Designing a minibinder against the Sle1 amidase

How can a helical protein grip a surface that mixes greasy side chains, charges and exposed backbone? Covering nonpolar groups is generally favorable, but polar groups that lose their water need new partners. That is the problem at this site on the N-acetylmuramoyl-L-alanine amidase Sle1 from Bacillota.

The target sequence, possibly one domain of the protein: MGQNQVPCPSGRYWRVEAGDTLYFIALRVGTTVAELERLNPGVNPYNLQIGQVLCLPDEQPCPSGVYWQVAPGDTLYSIARATGTTVEKLLELNPHINPYNLQVGQNICLPG

The starting binder, 91 residues long: SEDERAARRFLRAVRRALRKARRKAKNKDGRDLRRGLRRGEQLVQSYKENPRDRKRIANVAKQLFRQYMEKAGVDEEVIEELLEEFEEEVQ

This is the structural model for those sequences.
């Protein structure tokens, strides 16, 4: 049983569960689909298997470690207002978010 | 009004949590806990004005306090106790 293994440089893993997509995993971890694909050669982003193990990048910095979990009806504007910051600061802290398509359950890094 | 009462309760809870943390902090210069207090106080107006978001605003405060209490050298077990008390007081 010969297998080619790609080492996971970070040593951090995600085990795919029902309903996971690469997009949702990227949002949860604070990375991009492209980065997950780079770390997991041959992964099919349209057909993840339950139990499949994905290598994650090193912990991405949220410098504060403080997050807002998106709920229905949230916008970056409403989040900024509720947390005493600005949309500009939120975009700076979250360079990969789509401000026009926030997903329920998504974590938004806040300033400290 | 109910919103004013909620804001006063939140502010009281913020101040109580960080005062208790001050007594338990190993780092005695007070800088980190003063920052935590300032940040918690900055949330009072949004807490008052956004009743729909109050649970999540309180959760943001808890996360901030955890970071500042850790920086101040408060033991993890004490931090968890203080955050549970904070959450109960703002309910």
């Amino acid at each position: 049983m010969g297998q080619n293994q790609v080492p996971c440089p970070s040593g951090r893993y995600w085990r795919v569960e029902a309903g996971d997509t690469l997009y949702f995993i990227a949002l949860r971890v604070g990375t991009t689909v492209a980065e997950l694909e780079r770390l997991n050669p041959g992964v099919n982003p349209y057909n993840l298997q339950i139990g499949q193990v994905l290598c994650l990048p090193d912990e991405q910095p949220c410098p504060s470690g403080v997050y807002w979990q998106v709920a229905p009806g949230d916008t970056l504007y409403s989040i900024a207002r509720a947390t005493g910051t600005t949309v500009e600061k939120l975009l700076e802290l979250n360079p990969h978010i789509n401000p026009y398509n926030l997903q329920v359950g998504q974590n938004i890094c806040l300033p400290g | 009004s109910e919103d004013e009462r909620a804001a006063r309760r939140f502010l009281r809870a913020v101040r109580r949590a960080l005062r208790k943390a001050r007594r338990k902090a190993k780092n005695k210069d007070g800088r980190d806990l003063r920052r935590g207090l300032r940040r918690g106080e900055q949330l009072v107006q949004s807490y008052k004005e956004n009743p729909r978001d109050r649970k999540r605003i309180a959760n943001v405060a808890k996360q901030l306090f955890r970071q500042y209490m850790e920086k101040a050298g408060v033991d993890e077990e004490v931090i968890e106790e203080l955050l549970e008390e904070f959450e109960e007081e703002v309910q």

All structures and outcomes here come from computation, and none has been measured. Each step makes one binder mutation in the incumbent, the best design so far, and is judged against it.

1. What is the verdict on V60->A, at a helix 3 valine resting against target W68 and L110? Detrimental, by prediction. Alanine only grazes target V66 and L110, so losing two methyl groups probably leaves this nonpolar patch poorly filled.

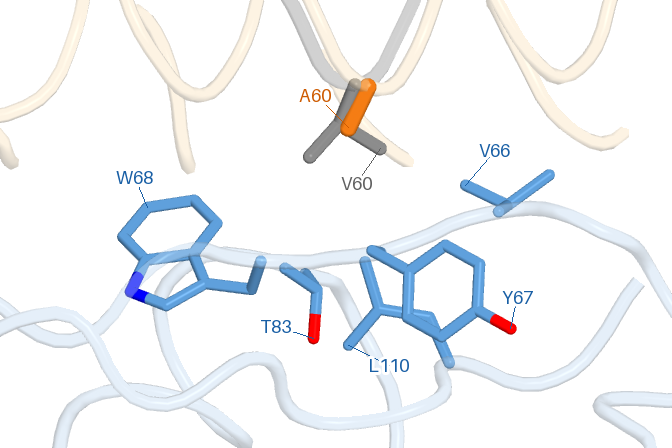
V60->A by target V66, Y67, W68, T83 and L110, with the old side chain gray, the new orange and target residues blue. In every panel, a dashed line is a polar contact in that particular model; the text goes by what most predictions agree on, which may be fewer bonds.

2. Is D53->F beneficial, detrimental or neutral, given that this helix 3 aspartate touches target W68 near the like charge of D74? Predicted to be detrimental. Phenylalanine removes that charge and meets target W68, S78 and A82, so the contacts do not explain the loss.

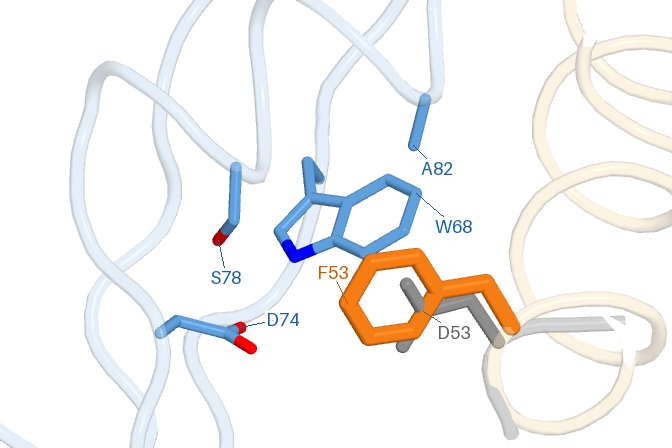
D53->F with target W68, D74, S78 and A82.

3. Can I order I57->A, trimming a helix 3 contact with target W68 and A82, without losing binding? No, predicted binding drops sharply. No reliable bound arrangement emerges, suggesting that isoleucine's nonpolar bulk helps seat the helix.

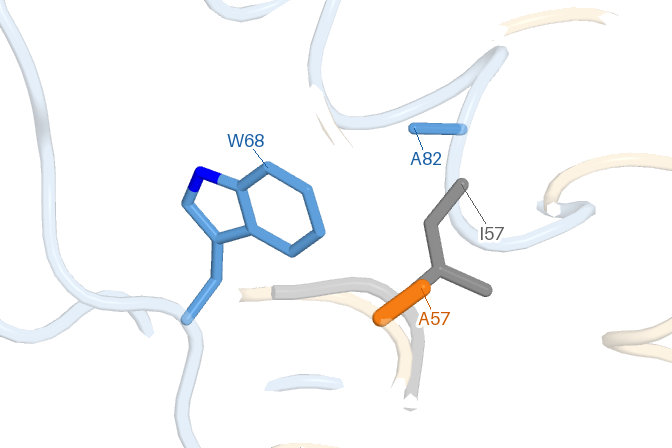
I57->A beside target W68 and A82.

4. How does R39->Q fare, when this helix 2 arginine lies against target G112 and hydrogen-bonds to the backbone of P111 and G112? It is computed to be strongly detrimental. The binder's placement becomes uncertain. Shorter, uncharged glutamine may be a poor partner for this end of the target chain.

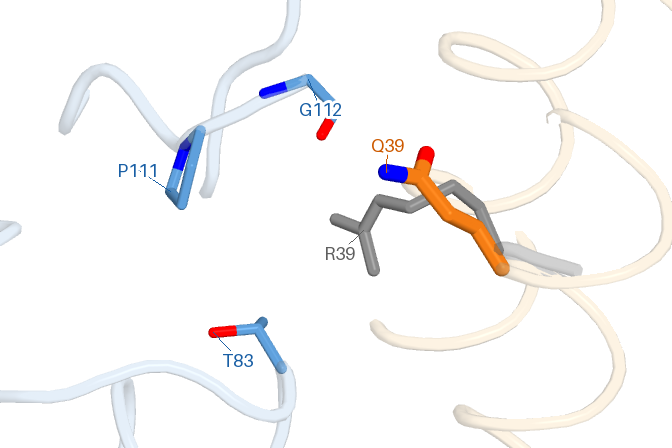
R39->Q, overlaid on the incumbent's pose, with target T83, P111 and G112.

5. Does Q63->Y help, harm or change nothing, where helix 3 glutamine touches target V66 and Y67 and hydrogen-bonds to the Y67 backbone? It greatly harms predicted binding. The complex cannot be modelled with confidence, perhaps because a bulky ring cannot reproduce the amide's backbone bond.

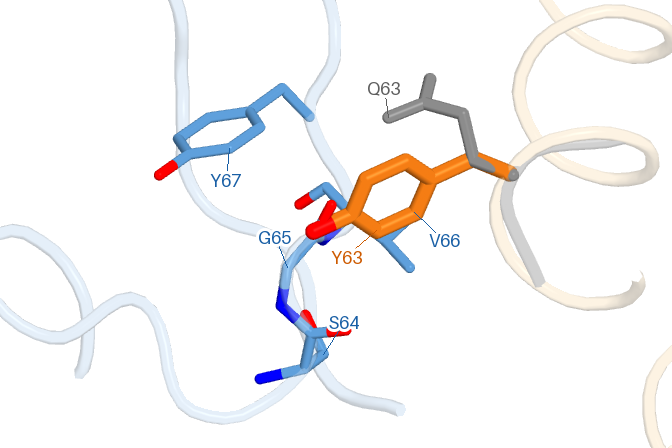
Q63->Y, overlaid on the incumbent's pose, with target S64, G65, V66 and Y67.

6. Binder R56, in helix 3, touches target W68 and A71, hydrogen-bonds to the Q69 backbone and forms a salt bridge with D74. Is R56->L safe to order? No, binding is expected to fall steeply. No dependable pose remains. Leucine can offer nonpolar contact but neither polar interaction, which probably accounts for the loss.

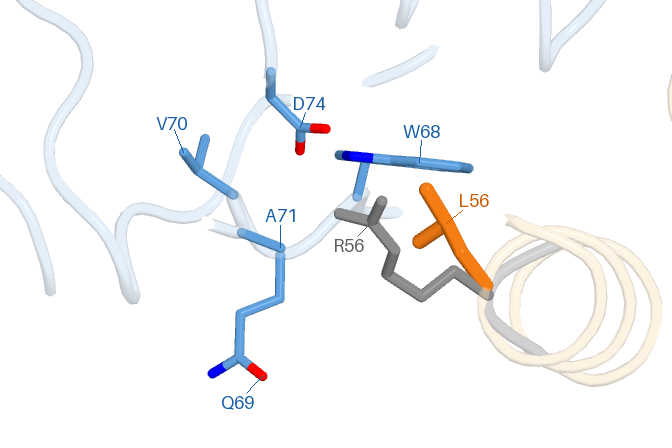
R56->L, overlaid on the incumbent's pose, with target W68, Q69, A71 and D74.

7. What is the verdict on Q63->H, replacing the glutamine bonded to the target's Y67 backbone? Detrimental in the prediction. Histidine keeps only target V66, and the lost bond is a likely cause. Elsewhere, binder R39 gains a bond to the target's T83 backbone but loses its packing against G112, binder E49 pairs with target R81, and binder S46 loses its bond to target A82.

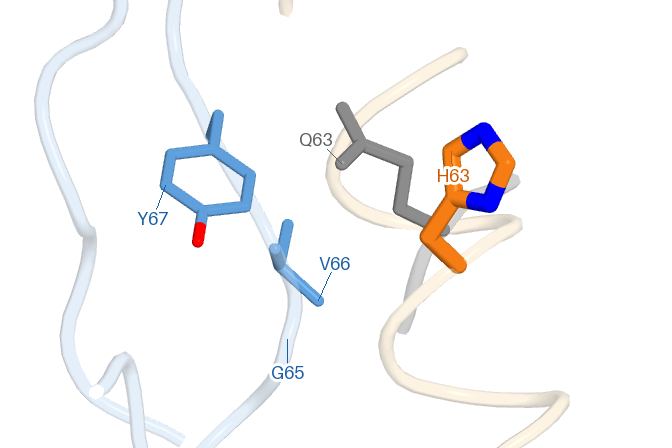
Q63->H near target G65, V66 and Y67.

8. Which word fits N50->Y, at a loop residue just brushing target R81 and A82: beneficial, detrimental or neutral? Neutral, as modelled, so the incumbent stays. Tyrosine lies against both residues and hydrogen-bonds to R81. The cost of displacing water may offset these added contacts.

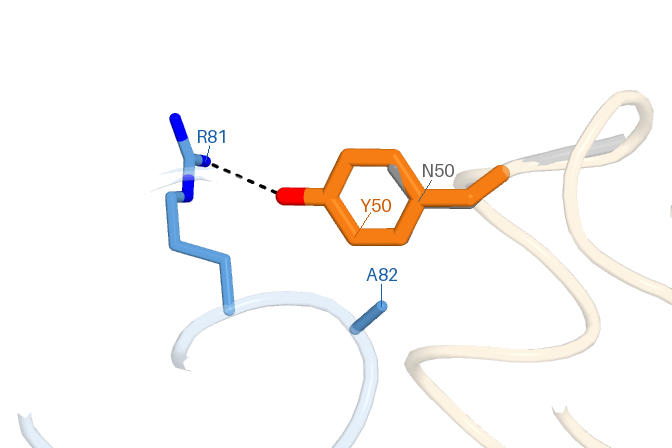
N50->Y beside target R81 and A82.

9. Can I order A58->V, at a helix 3 position with no lasting target contact, without worry? Yes, predicted binding holds steady, though the mutation is not kept. Valine also finds no stable partner, presumably why it matters little.

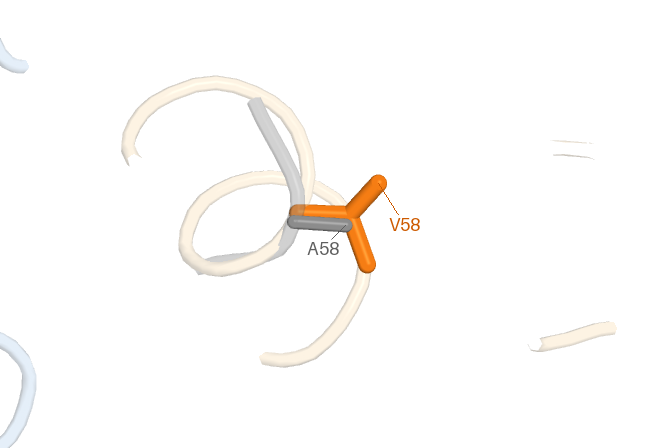
A58->V, with no target residue near enough to draw.

10. How does Q63->R fare in place of the glutamine touching target V66 and Y67? It is predicted to be detrimental. Arginine retains V66 but misses the Y67 backbone bond, suggesting that a donor needs suitable geometry here. Binder R39 gains a bond to the target's T83 backbone, while binder S46 loses its bond to A82.

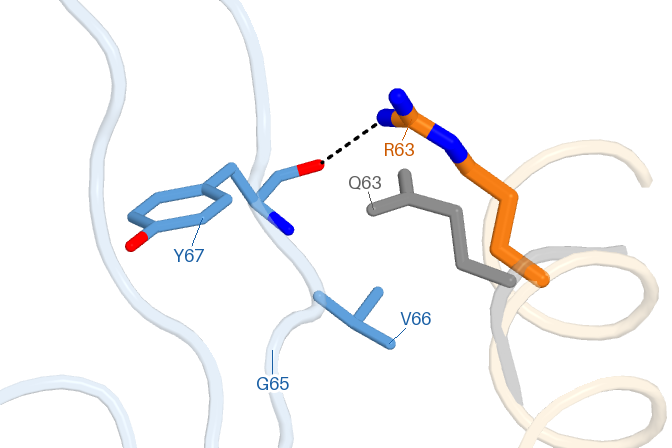
Q63->R near target G65, V66 and Y67.

11. Is R39->A, removing the arginine bonded to target P111 and G112, a gain, a loss or neither? A predicted loss. Alanine makes no lasting contact, which suggests those backbone bonds matter. The contacts do not explain why glutamine does worse still.

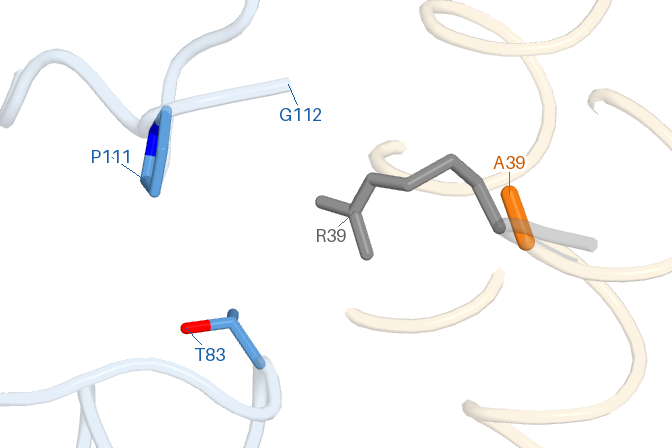
R39->A with target T83, P111 and G112.

12. Is S46->G safe to order, when this helix 2 serine touches target A82 and hydrogen-bonds to its backbone? Yes, binding is expected to improve, and this becomes the incumbent. Glycine merely skims target R81 and A82. The contacts offer no clear reason, though removing the side chain might let neighboring residues settle better.

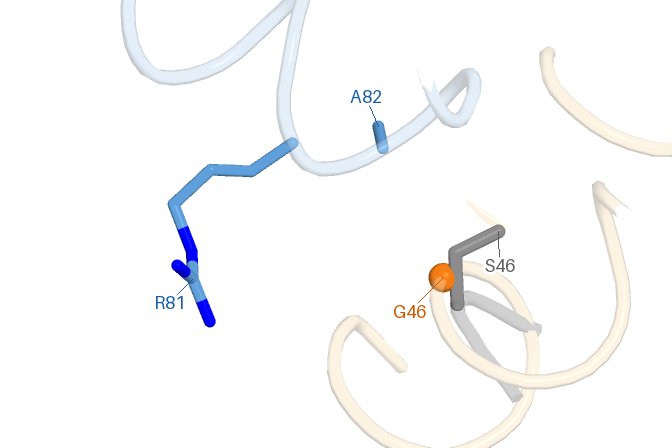
S46->G beside target R81 and A82.

13. What is the verdict on Q67->H, at a helix 3 glutamine that scarcely reaches target S64, G65 and V66? Beneficial by prediction, and it is carried forward. Histidine sits against target S64 and hydrogen-bonds to its backbone, while binder Y68 now meets target G112. Closer contact along this edge plausibly supplies the gain.

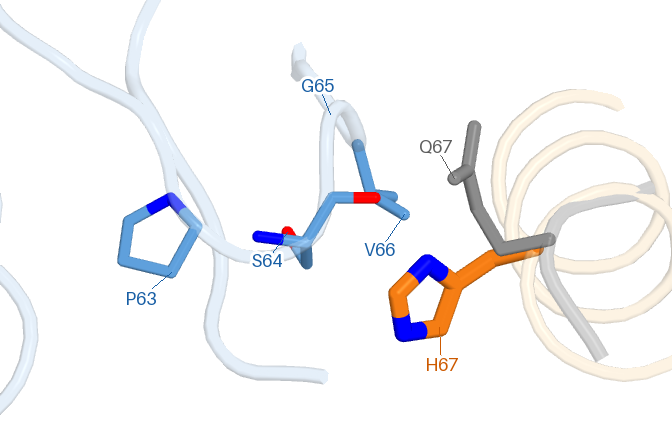
Q67->H with target P63, S64, G65 and V66.

14. Is H67->L beneficial, detrimental or neutral, replacing the histidine that touches and bonds to target S64? Computed to be beneficial, so leucine joins G46 in the incumbent. It keeps the S64 contact without the hydrogen bond, suggesting that fit matters more than polar bonding here.

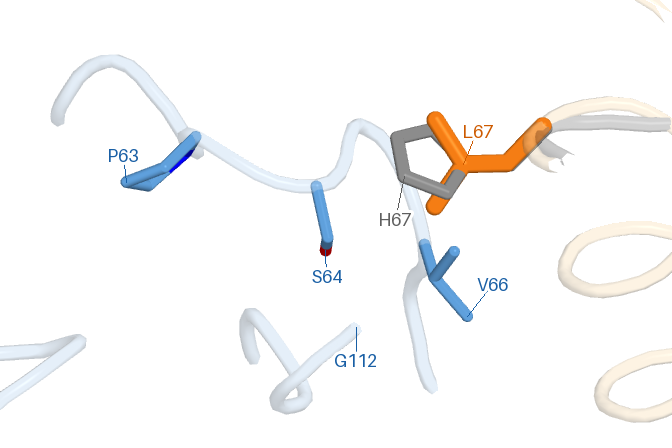
H67->L with target P63, S64, V66 and G112.

15. Can I order R56->I without losing binding, given arginine's contacts with target W68, Q69 and D74? No, a large drop is predicted. Isoleucine still touches W68, but the backbone bond and salt bridge vanish, and binder V60 loses its own W68 contact. Nonpolar contact alone seems insufficient, as with leucine.

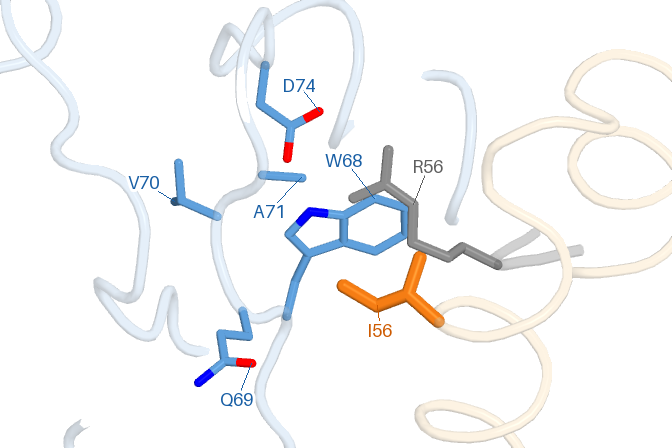
R56->I with target W68, Q69, A71 and D74.

16. How does R39->K fare, at the arginine bonded to the backbone of target P111 and G112? Detrimental, as modelled. Lysine still touches and bonds to G112 but loses P111. Positive charge alone appears unable to replace arginine's broad head, which can bond to both.

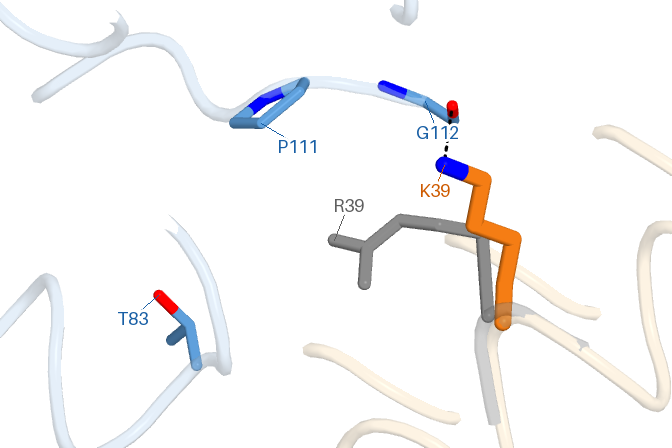
R39->K with target T83, P111 and G112.

17. Does V60->I, enlarging the valine against target W68 and L110, help, harm or change nothing? It severely harms predicted binding. Isoleucine keeps both contacts and adds target V66, so lost partners are not the explanation. Since alanine also does worse, the space may be closely sized for valine.

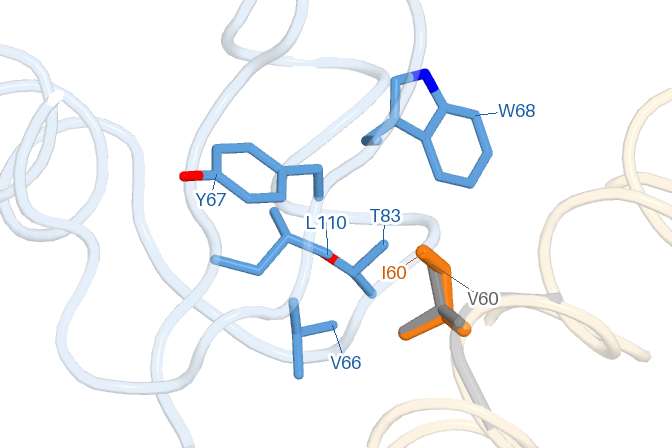
V60->I with target V66, Y67, W68, T83 and L110.

18. Is R56->F safe to order, replacing the arginine that lies on target W68 and bonds to Q69 and D74? No, expected binding falls a long way. The binder finds no convincing placement. Like the other nonpolar replacements, the ring probably fails for want of charge and hydrogen-bond donors.

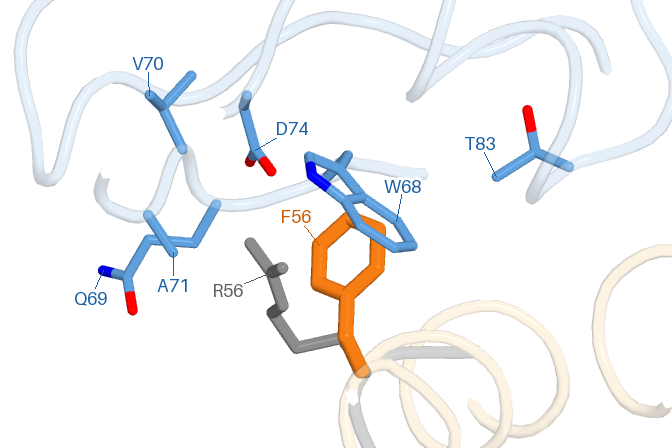
R56->F, overlaid on the incumbent's pose, with target W68, Q69, A71 and D74.

19. What is the verdict on Q63->H in the current incumbent, where glutamine touches target V66 and bonds to the Y67 backbone? Again predicted to be detrimental. Histidine keeps V66 and loses the bond, and a new bond from binder R35 to the target's G112 backbone apparently cannot compensate.

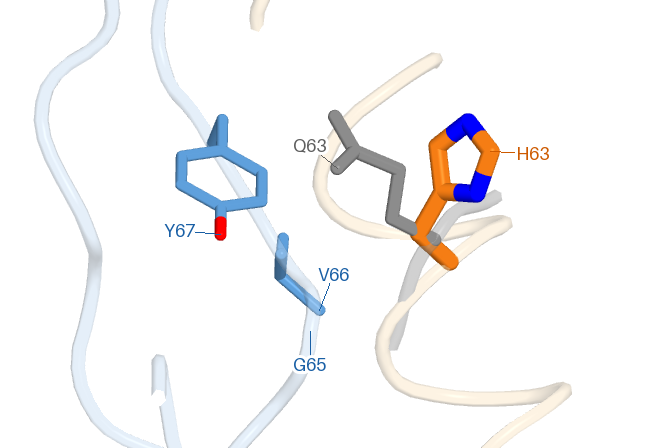
Q63->H beside target G65, V66 and Y67.

The best design carries S46->G/Q67->L. Its interface is modelled with confidence, and its predicted binding is far better than that of the starting design.

Its sequence: SEDERAARRFLRAVRRALRKARRKAKNKDGRDLRRGLRRGEQLVQGYKENPRDRKRIANVAKQLFRLYMEKAGVDEEVIEELLEEFEEEVQ

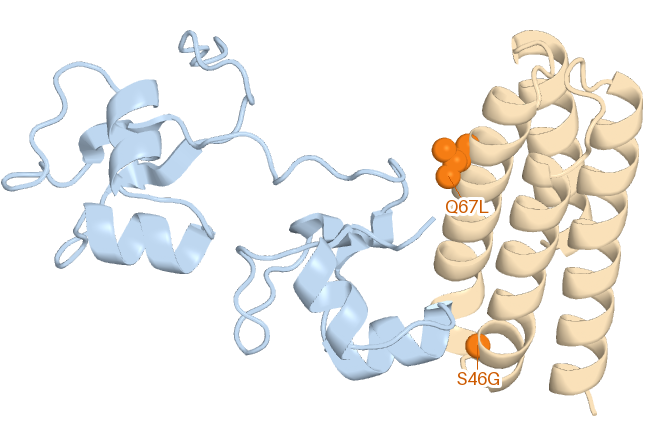
The final complex, with the target pale blue, the binder pale orange and side chains that differ from the start as orange spheres.

The predictions favor a binder that covers the target's W68 region with closely fitted nonpolar side chains: isoleucine at binder position 57 and valine at 60, where both alanine and isoleucine do worse. Binder L43 and L64 add nearby contacts but are untested.

Around that core, they favor three polar binder residues that reach the target's backbone. R39 bonds to P111 and G112, R56 bonds to Q69 while pairing with the charge of D74, and Q63 bonds to Y67. Every replacement tried at these positions lowers predicted binding, even lysine for R39. Nonpolar residues at 56, glutamine at 39 and tyrosine at 63 are especially worth avoiding, and binder position 53 does better with aspartate than with phenylalanine.

The predicted gains come from glycine at binder position 46, facing target R81 and A82, and leucine at 67, against target S64. Extra contacts alone are a poor guide, since both of these residues improve on predecessors that make a hydrogen bond to the target.